Side-chain replacements in a minibinder against a DUF3572 domain-containing protein

The site on this target, a DUF3572 domain-containing protein from Alphaproteobacteria, is a mostly helical surface where leucine, isoleucine and valine lie among hydroxyl, amide and charged groups. A binder has to cover the nonpolar side chains while leaving their polar neighbors either a partner or access to water.

Target sequence: MKQEQAEVIALQAITFISSEERALHGFLAQSGAGIDDLQSNLTDPAFLAGILDFLLSDESALLVFCEQAEIEPQLIVSARRALPGAENLWDG

The starting design is an 82-residue minibinder that meets the site with two helices: SIPEIKEIIKQLKDGIAFTKREKTGIINALKAFQELHKKHPGDHYIKDRIEGKIIQIQFANLVISVASKLLARKQKELAAAQ

The two are predicted to dock like this:
Amino acid sequence: MKQEQAEVIALQAITFISSEERALHGFLAQSGAGIDDLQSNLTDPAFLAGILDFLLSDESALLVFCEQAEIEPQLIVSARRALPGAENLWDG
Amino acid sequence: SIPEIKEIIKQLKDGIAFTKREKTGIINALKAFQELHKKHPGDHYIKDRIEGKIIQIQFANLVISVASKLLARKQKELAAAQ
């Protein structure tokens, strides 16, 4: 998967997260993002990677998103690997 | 390649359409809570829901804006490649 394709998937994911009240609050708390920073952050591949990290950490939200967006769940993992910081998943 | 550009364009169009459908639902929910607020102006739960819906709409608008700019860029790339 190319990075541009992964970025599009992450934009769909934040749309879904923003429509799910608990997921939105959880993501905002995790990221610390403000509204003023979001326009530049949504074009930052590292921020988009964080969106997919949040979604991958919540299996219930992940499966609902994949169903609504008609995306196979394994493609979300592939998308995450195509974005910056994928090696950090093993640093812990 | 031209097939890869076309696939990204399709994904962007689908993502924008998805975001617009979600935004419409959020706006409808906001309107419903605003009507409830008129009936119960001291209810902090209703006020918190309204604030949440406004934030959700702001997110949807930002996604549409970013995705629309990317779409226009990709459409220009496709035209230049043909």

All structures here are computer models, and the effects on binding are predicted from them rather than measured. Each round compares a variant with the working design, the highest-ranked sequence so far, and its replacements carry forward only where stated. Target residues are always labelled as such, and all others belong to the binder.

In round 1, the predicted effect of E4→W and F18→S in helix 1, with K69→R in helix 2, is a reduction in binding from the starting design. W4 rests against target Q5 but gives up the salt bridge to target K2. S18 loses the contacts that phenylalanine makes with target T15, F16 and Q68, and R69 only grazes target T43. T19 also loses its hydrogen bond to target T15, so a looser hold by helix 1 is a plausible cause.

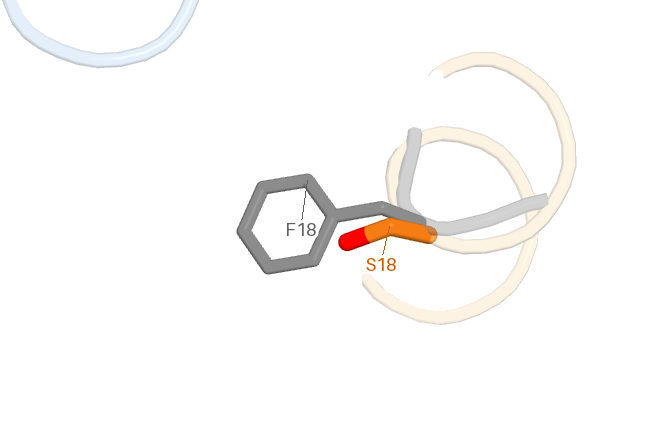
F18→S, with the old binder laid onto the new pose, the old side chain gray and the new one orange; target residues, blue in close-ups, are too distant to be drawn here. In every panel, a dashed line is a polar contact in that particular model; the text counts only contacts that most of the models share.

Round 2 examines I8→D and Q11→S in helix 1. Predicted binding is diminished by the pair. I8 lies against target E4 and Q5, whereas D8 has no stable contact, and position 11 stays marginal. The aspartate probably costs nonpolar packing while bringing a negative charge toward a glutamate.

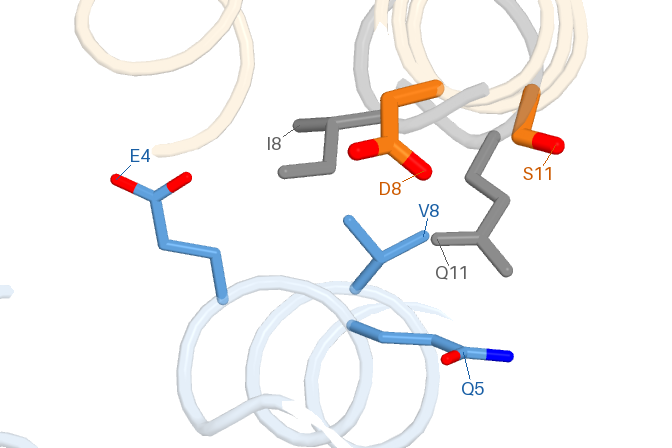
I8→D and Q11→S with target E4, Q5 and V8.

Introducing F18→H alone in round 3 gives essentially no shift in predicted binding. The histidine only brushes target T15, and the packing against target F16 and Q68 disappears. Those contacts therefore seem dispensable, and their loss is unlikely to explain round 1 by itself.

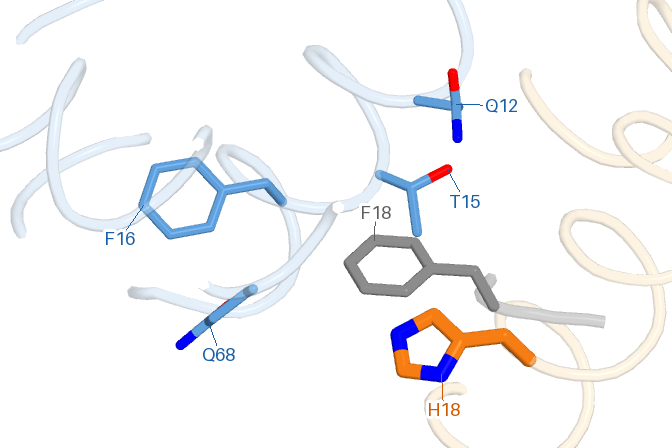
F18→H with target Q12, T15, F16 and Q68.

Round 4 combines Q11→M in helix 1 with R49→Y and Q56→R in helix 2, and per the model, binding moves downward. M11 gains contact with target V8, and R56 keeps the hydrogen bond to the backbone of target S18 while shifting its packing to target E21. Y49 offers nothing in place of arginine's salt bridge to that glutamate, a likely cost, though the replacements cannot be separated.

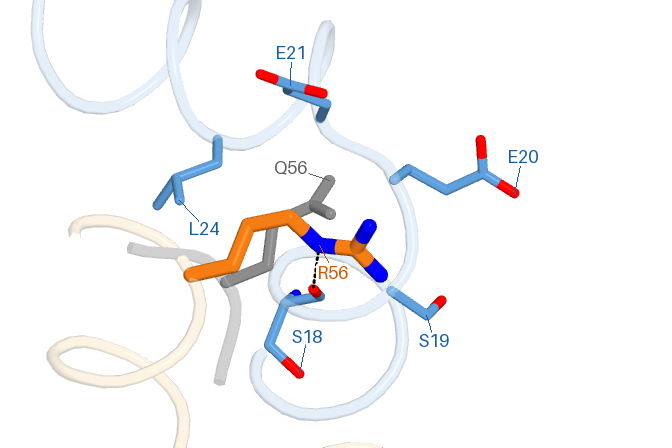
Q56→R with target S18, S19, E20, E21 and L24.

With L70→R in helix 2, the binder of round 5 is expected to bind more tightly. Leucine scarcely reaches target L11, whereas arginine packs against it and forms a salt bridge with target E7. A long aliphatic stem ending in a positive charge appears well suited to these neighboring nonpolar and acidic residues. R70 enters the working design.

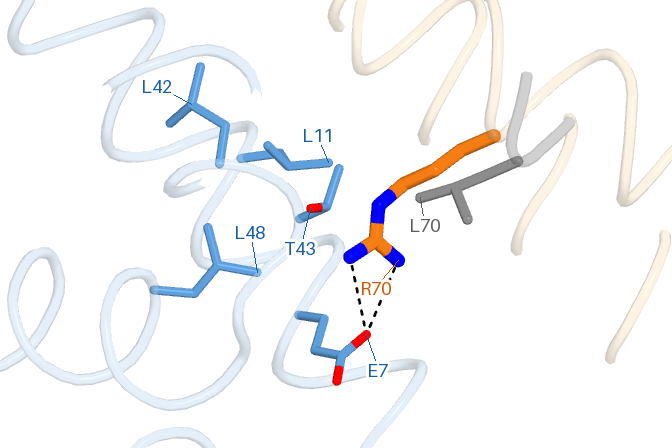
L70→R with target E7, L11, L42, T43 and L48.

Round 6 sets I26→Y in helix 1 against the working design, and the prediction is better binding. Isoleucine makes only glancing contact with target S18, and tyrosine is similarly peripheral to target S18 and S19. The contacts do not explain the gain. Y26 is carried forward.

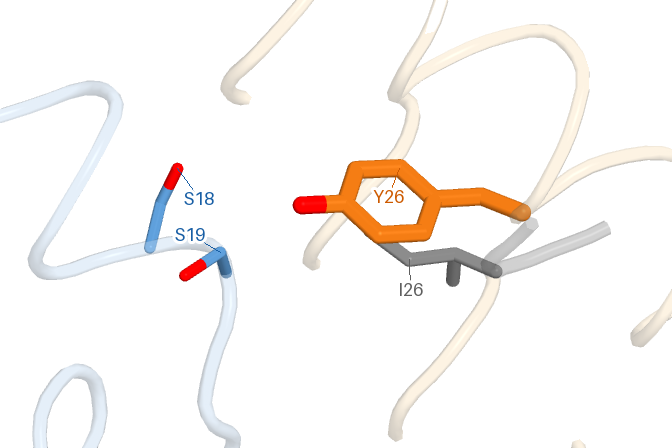
I26→Y with target S18 and S19.

In round 7, the computed effect of Q56→T in helix 2 is a reduction in binding. Threonine retains the hydrogen bond to the backbone of target S18 and adds packing with target S18 and S19. Farther along the helix, however, Q58 and L62 lose target I35, and V66 loses target L42. The shorter side chain may reach its partner only by shifting how the helix sits.

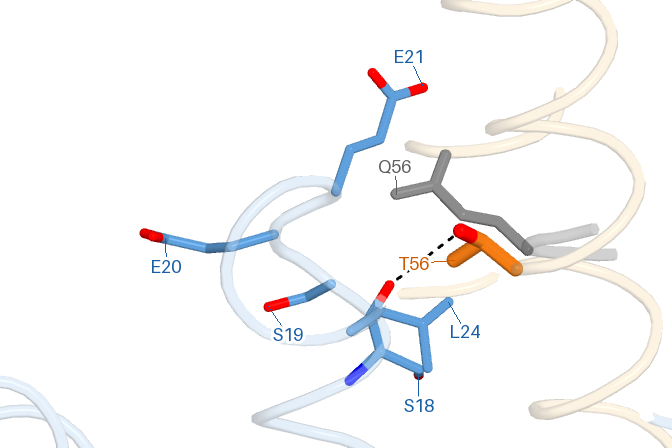
Q56→T with target S18, S19, E20, E21 and L24.

Round 8 examines L12→V in helix 1 and R49→F in helix 2. Modelled binding is greatly diminished. V12 still meets target V8, but F49 has no lasting contact, and the salt bridge to target E21 is gone. A new bridge from R70 to target E4 does not make up the difference. As in round 4, the lost charge at position 49 is the leading suspect, without being isolated.

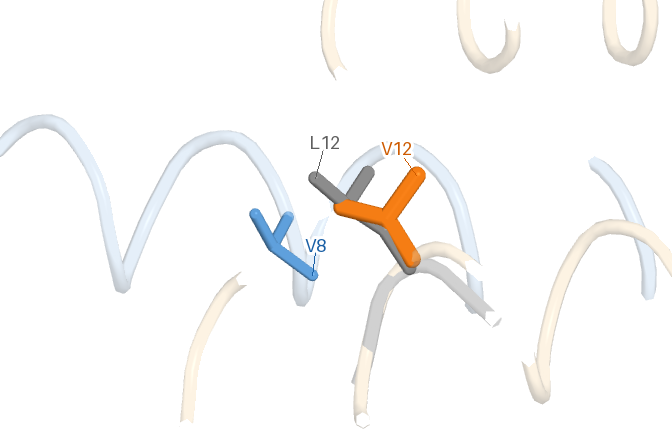
L12→V with target V8.

Introducing F59→V in helix 2 in round 9 brings a predicted improvement in binding. Phenylalanine contacts target I14, S18, L24, I35 and L38, of which valine keeps only target S18 and L24. Reduced contact does not itself account for a gain, but the bulky ring may crowd this patch. V59 joins the working design.

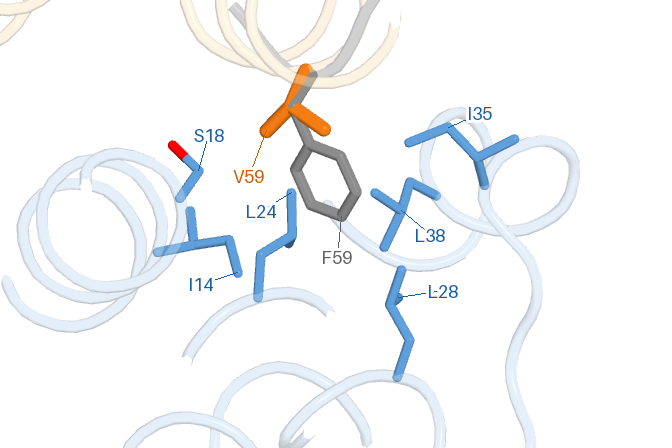
F59→V with target I14, S18, L24, L28, I35 and L38.

After D48→A and L62→I in helix 2 in round 10, modelled binding moves upward. Position 48 stays at the fringe of target E21, and I62 covers target L38 and Q39 as leucine does. Nearby, V59 now reaches target L38, and S65 forms a hydrogen bond with target Q39. Removing an acid near a glutamate could help, as could a closer fit of the helix. Both replacements are kept.

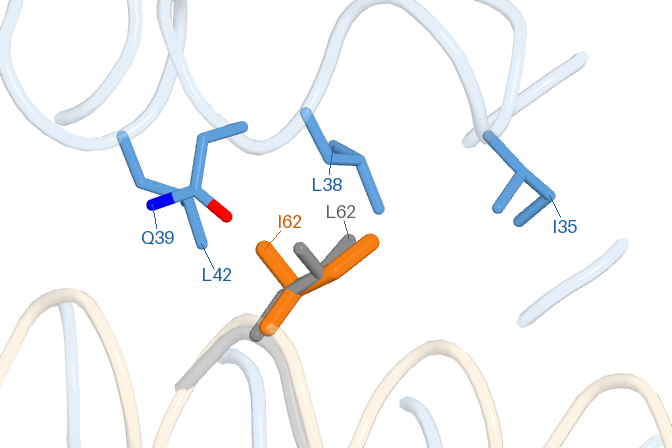
L62→I with target I35, L38, Q39 and L42.

With V63→L in helix 2, the binder of round 11 is expected to bind about as tightly as before. Valine lightly touches target L11, I14, T15 and L42, while leucine settles against target I14. In helix 1, L12 loses target V8 and T19 loses target T15, so the gains and losses may cancel.

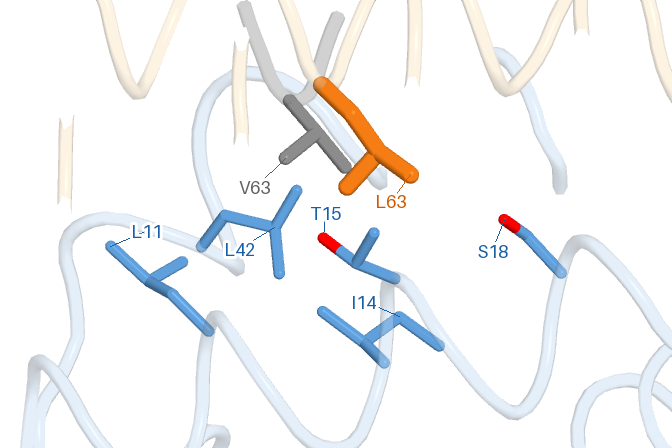
V63→L with target L11, I14, T15, S18 and L42.

Round 12 compares I62→M and R70→D, both in helix 2, with the working design, and predicted binding is far worse. Methionine keeps target L38 and Q39 and adds target I35. Aspartate forfeits the salt bridge to target E7 and hardly reaches target L11. Given round 5, the charge reversal is the more likely cause.

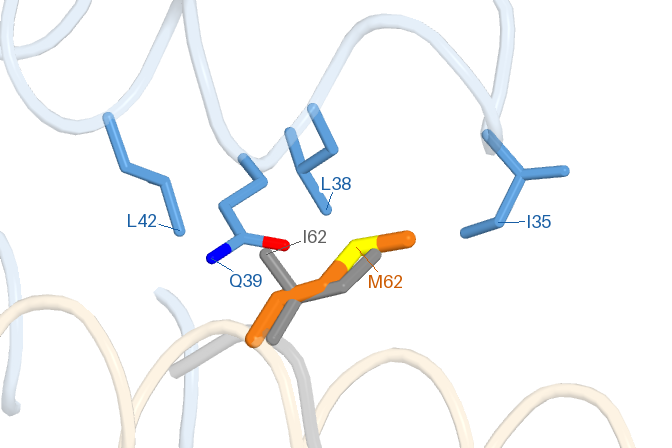
I62→M with target I35, L38, Q39 and L42.

In round 13, the effect of I62→T on predicted binding is roughly neutral. Threonine lies against target L38 and Q39 just as isoleucine does. Both branch at the beta carbon, which suggests that this shape is enough here even with a hydroxyl attached. The working design retains I62.

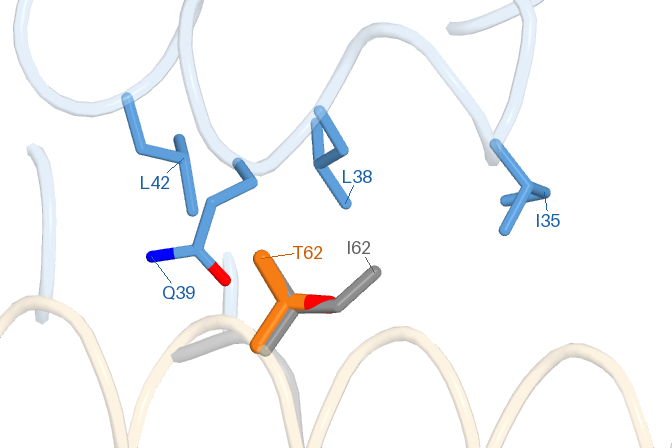
I62→T with target I35, L38, Q39 and L42.

Round 14 examines I8→Q and Y26→W in helix 1 with K74→H in helix 2. Computed binding is sharply diminished. Q8 keeps target E4 but loses target Q5 and V8, and H74 makes a hydrogen bond to target E4 where lysine makes a salt bridge. W26 extends its packing from target S19 to target S18, and R73 picks up a bridge to target E4. The losses at positions 8 and 74 plausibly outweigh these gains, although the larger ring may also carry a cost.

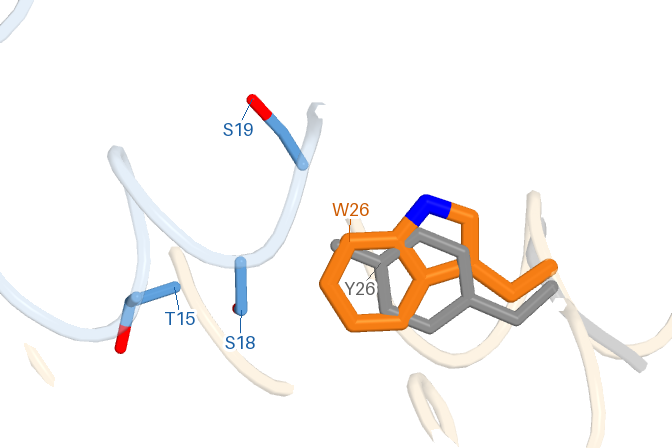
Y26→W with target T15, S18 and S19.

Introducing L12→M and E22→Q in helix 1 and K53→Y in helix 2 in round 15 gives a decline in predicted binding. Q22 sits closer against target T15, but M12 largely withdraws from target V8, and Y53 loses lysine's faint contact with target E21. The salt bridge from R49 to target E21 also disappears, so weaker pairing with that acid may contribute.

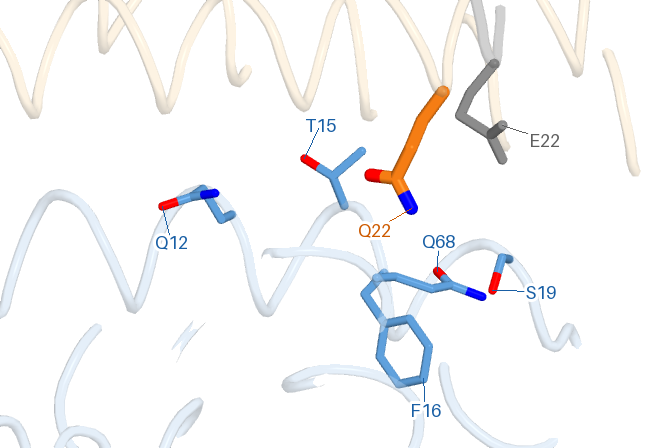
E22→Q with target Q12, T15, F16, S19 and Q68.

Round 16 pairs T19→V in helix 1 with S65→D in helix 2, and per the model, binding moves steeply downward. Valine preserves the packing against target T15 but has no hydroxyl for the hydrogen bond. D65 still hydrogen-bonds to target Q39, now with a charged group that is costlier to remove from water. Either change, or both, could be responsible.

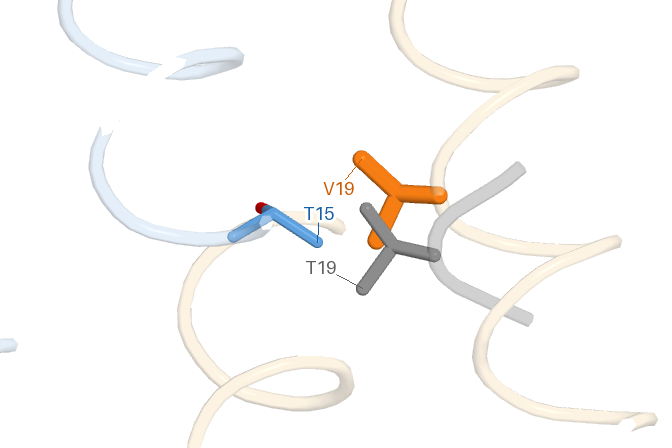
T19→V with target T15.

With K53→E and V59→M in helix 2, the binder of round 17 is expected to bind far less tightly. Methionine adds target I35 to valine's contacts, while E53 makes no steady contact. R49 loses its salt bridge to target E21, and S65 its hydrogen bond to target Q39. The new acid may draw R49 away from the target, and a penalty for bulk at position 59 would agree with round 9.

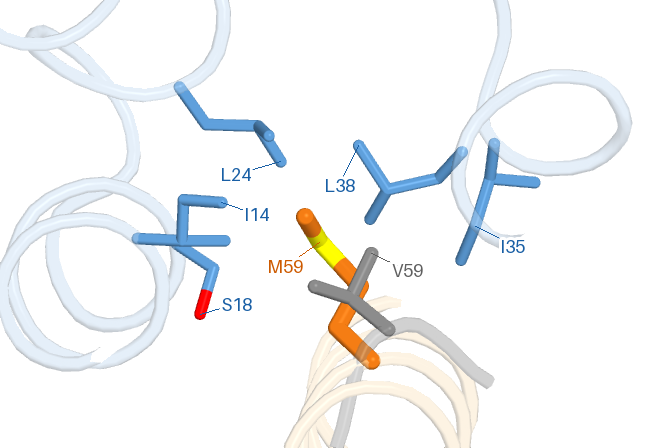
V59→M with target I14, S18, L24, I35 and L38.

Round 18 sets F18→H and E22→L in helix 1, with I55→L in helix 2, against the working design, and predicted binding is better. H18 gives up packing with target T15 and Q68, and position 22 remains marginal to target T15 and S19. L55 keeps target I35 and adds target L24, while I62 gains target I35. Fuller coverage of this nonpolar patch is a reasonable explanation, though no replacement can take sole credit. All three are carried forward.

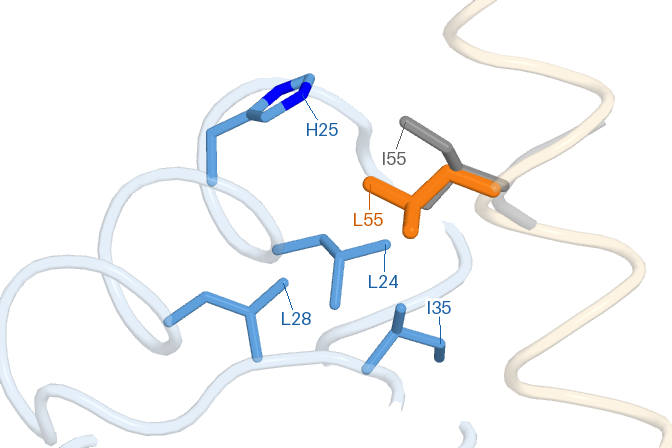
I55→L with target L24, H25, L28 and I35.

In round 19, the modelled effect of T19→Q in helix 1 on binding is about neutral. Glutamine preserves both the hydrogen bond and the packing with target T15. Taken with round 16, this suggests that hydrogen bonding matters more here than side-chain length. T19 stays.

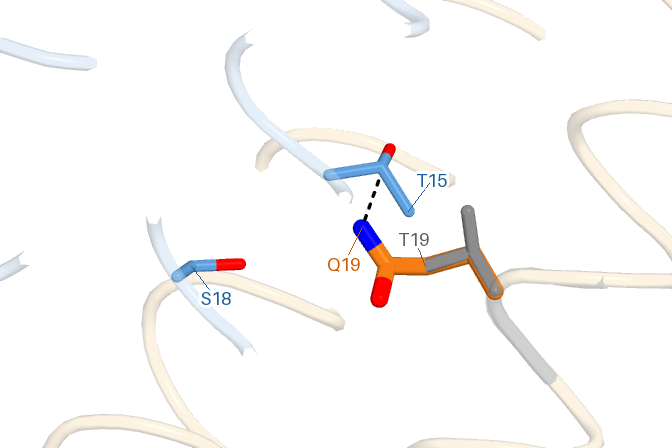
T19→Q with target T15 and S18.

The best design overall is that of round 18, which carries F18→H, E22→L, I26→Y, D48→A, I55→L, F59→V, L62→I and L70→R. Its predicted binding is far better than that of the starting design, and its interface is modelled with confidence.

Final sequence: SIPEIKEIIKQLKDGIAHTKRLKTGYINALKAFQELHKKHPGDHYIKARIEGKILQIQVANIVISVASKRLARKQKELAAAQ

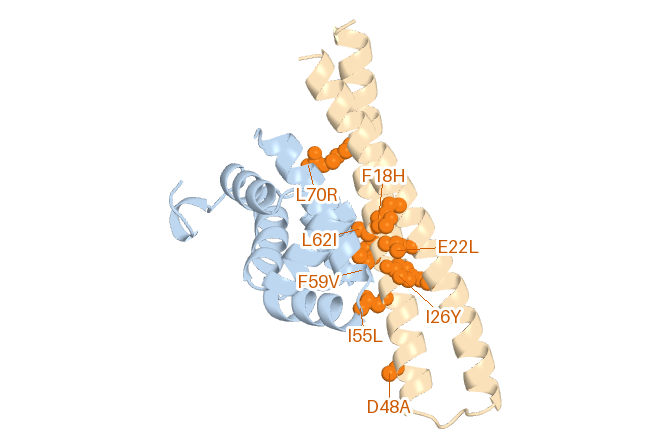
The whole final complex, with the target pale blue, the binder pale orange and the side chains that differ from the start shown as orange spheres.

Against this target, the predictions favor an aliphatic center on helix 2, flanked by positive charges. L55, V59, I62 and V66 together cover target L11, L24, I35, L38 and L42. Position 59 does better with valine than with phenylalanine, while position 62 tolerates threonine. On either side, R49, R70 and K74 pair with target E21, E7 and E4, respectively, although only R70 is supported by a single replacement. Along helix 1, the favored designs keep nonpolar I8 and L12 against target V8, the binder's E4 beside target K2, and tyrosine at position 26, whose benefit is unexplained.

The predictions also favor neutral hydrogen-bonding side chains: threonine or glutamine at position 19 for target T15, glutamine at 56 for the backbone of target S18 and S19, and serine at 65 for target Q39. They argue against shortening Q56 to threonine and, on the less certain evidence of combined replacements, against aromatic residues at 49, polar residues at 8, and acids at 53, 65 or 70. Extra contact alone is a poor guide to predicted binding, particularly when it comes at the expense of a salt bridge to one of the target's glutamates.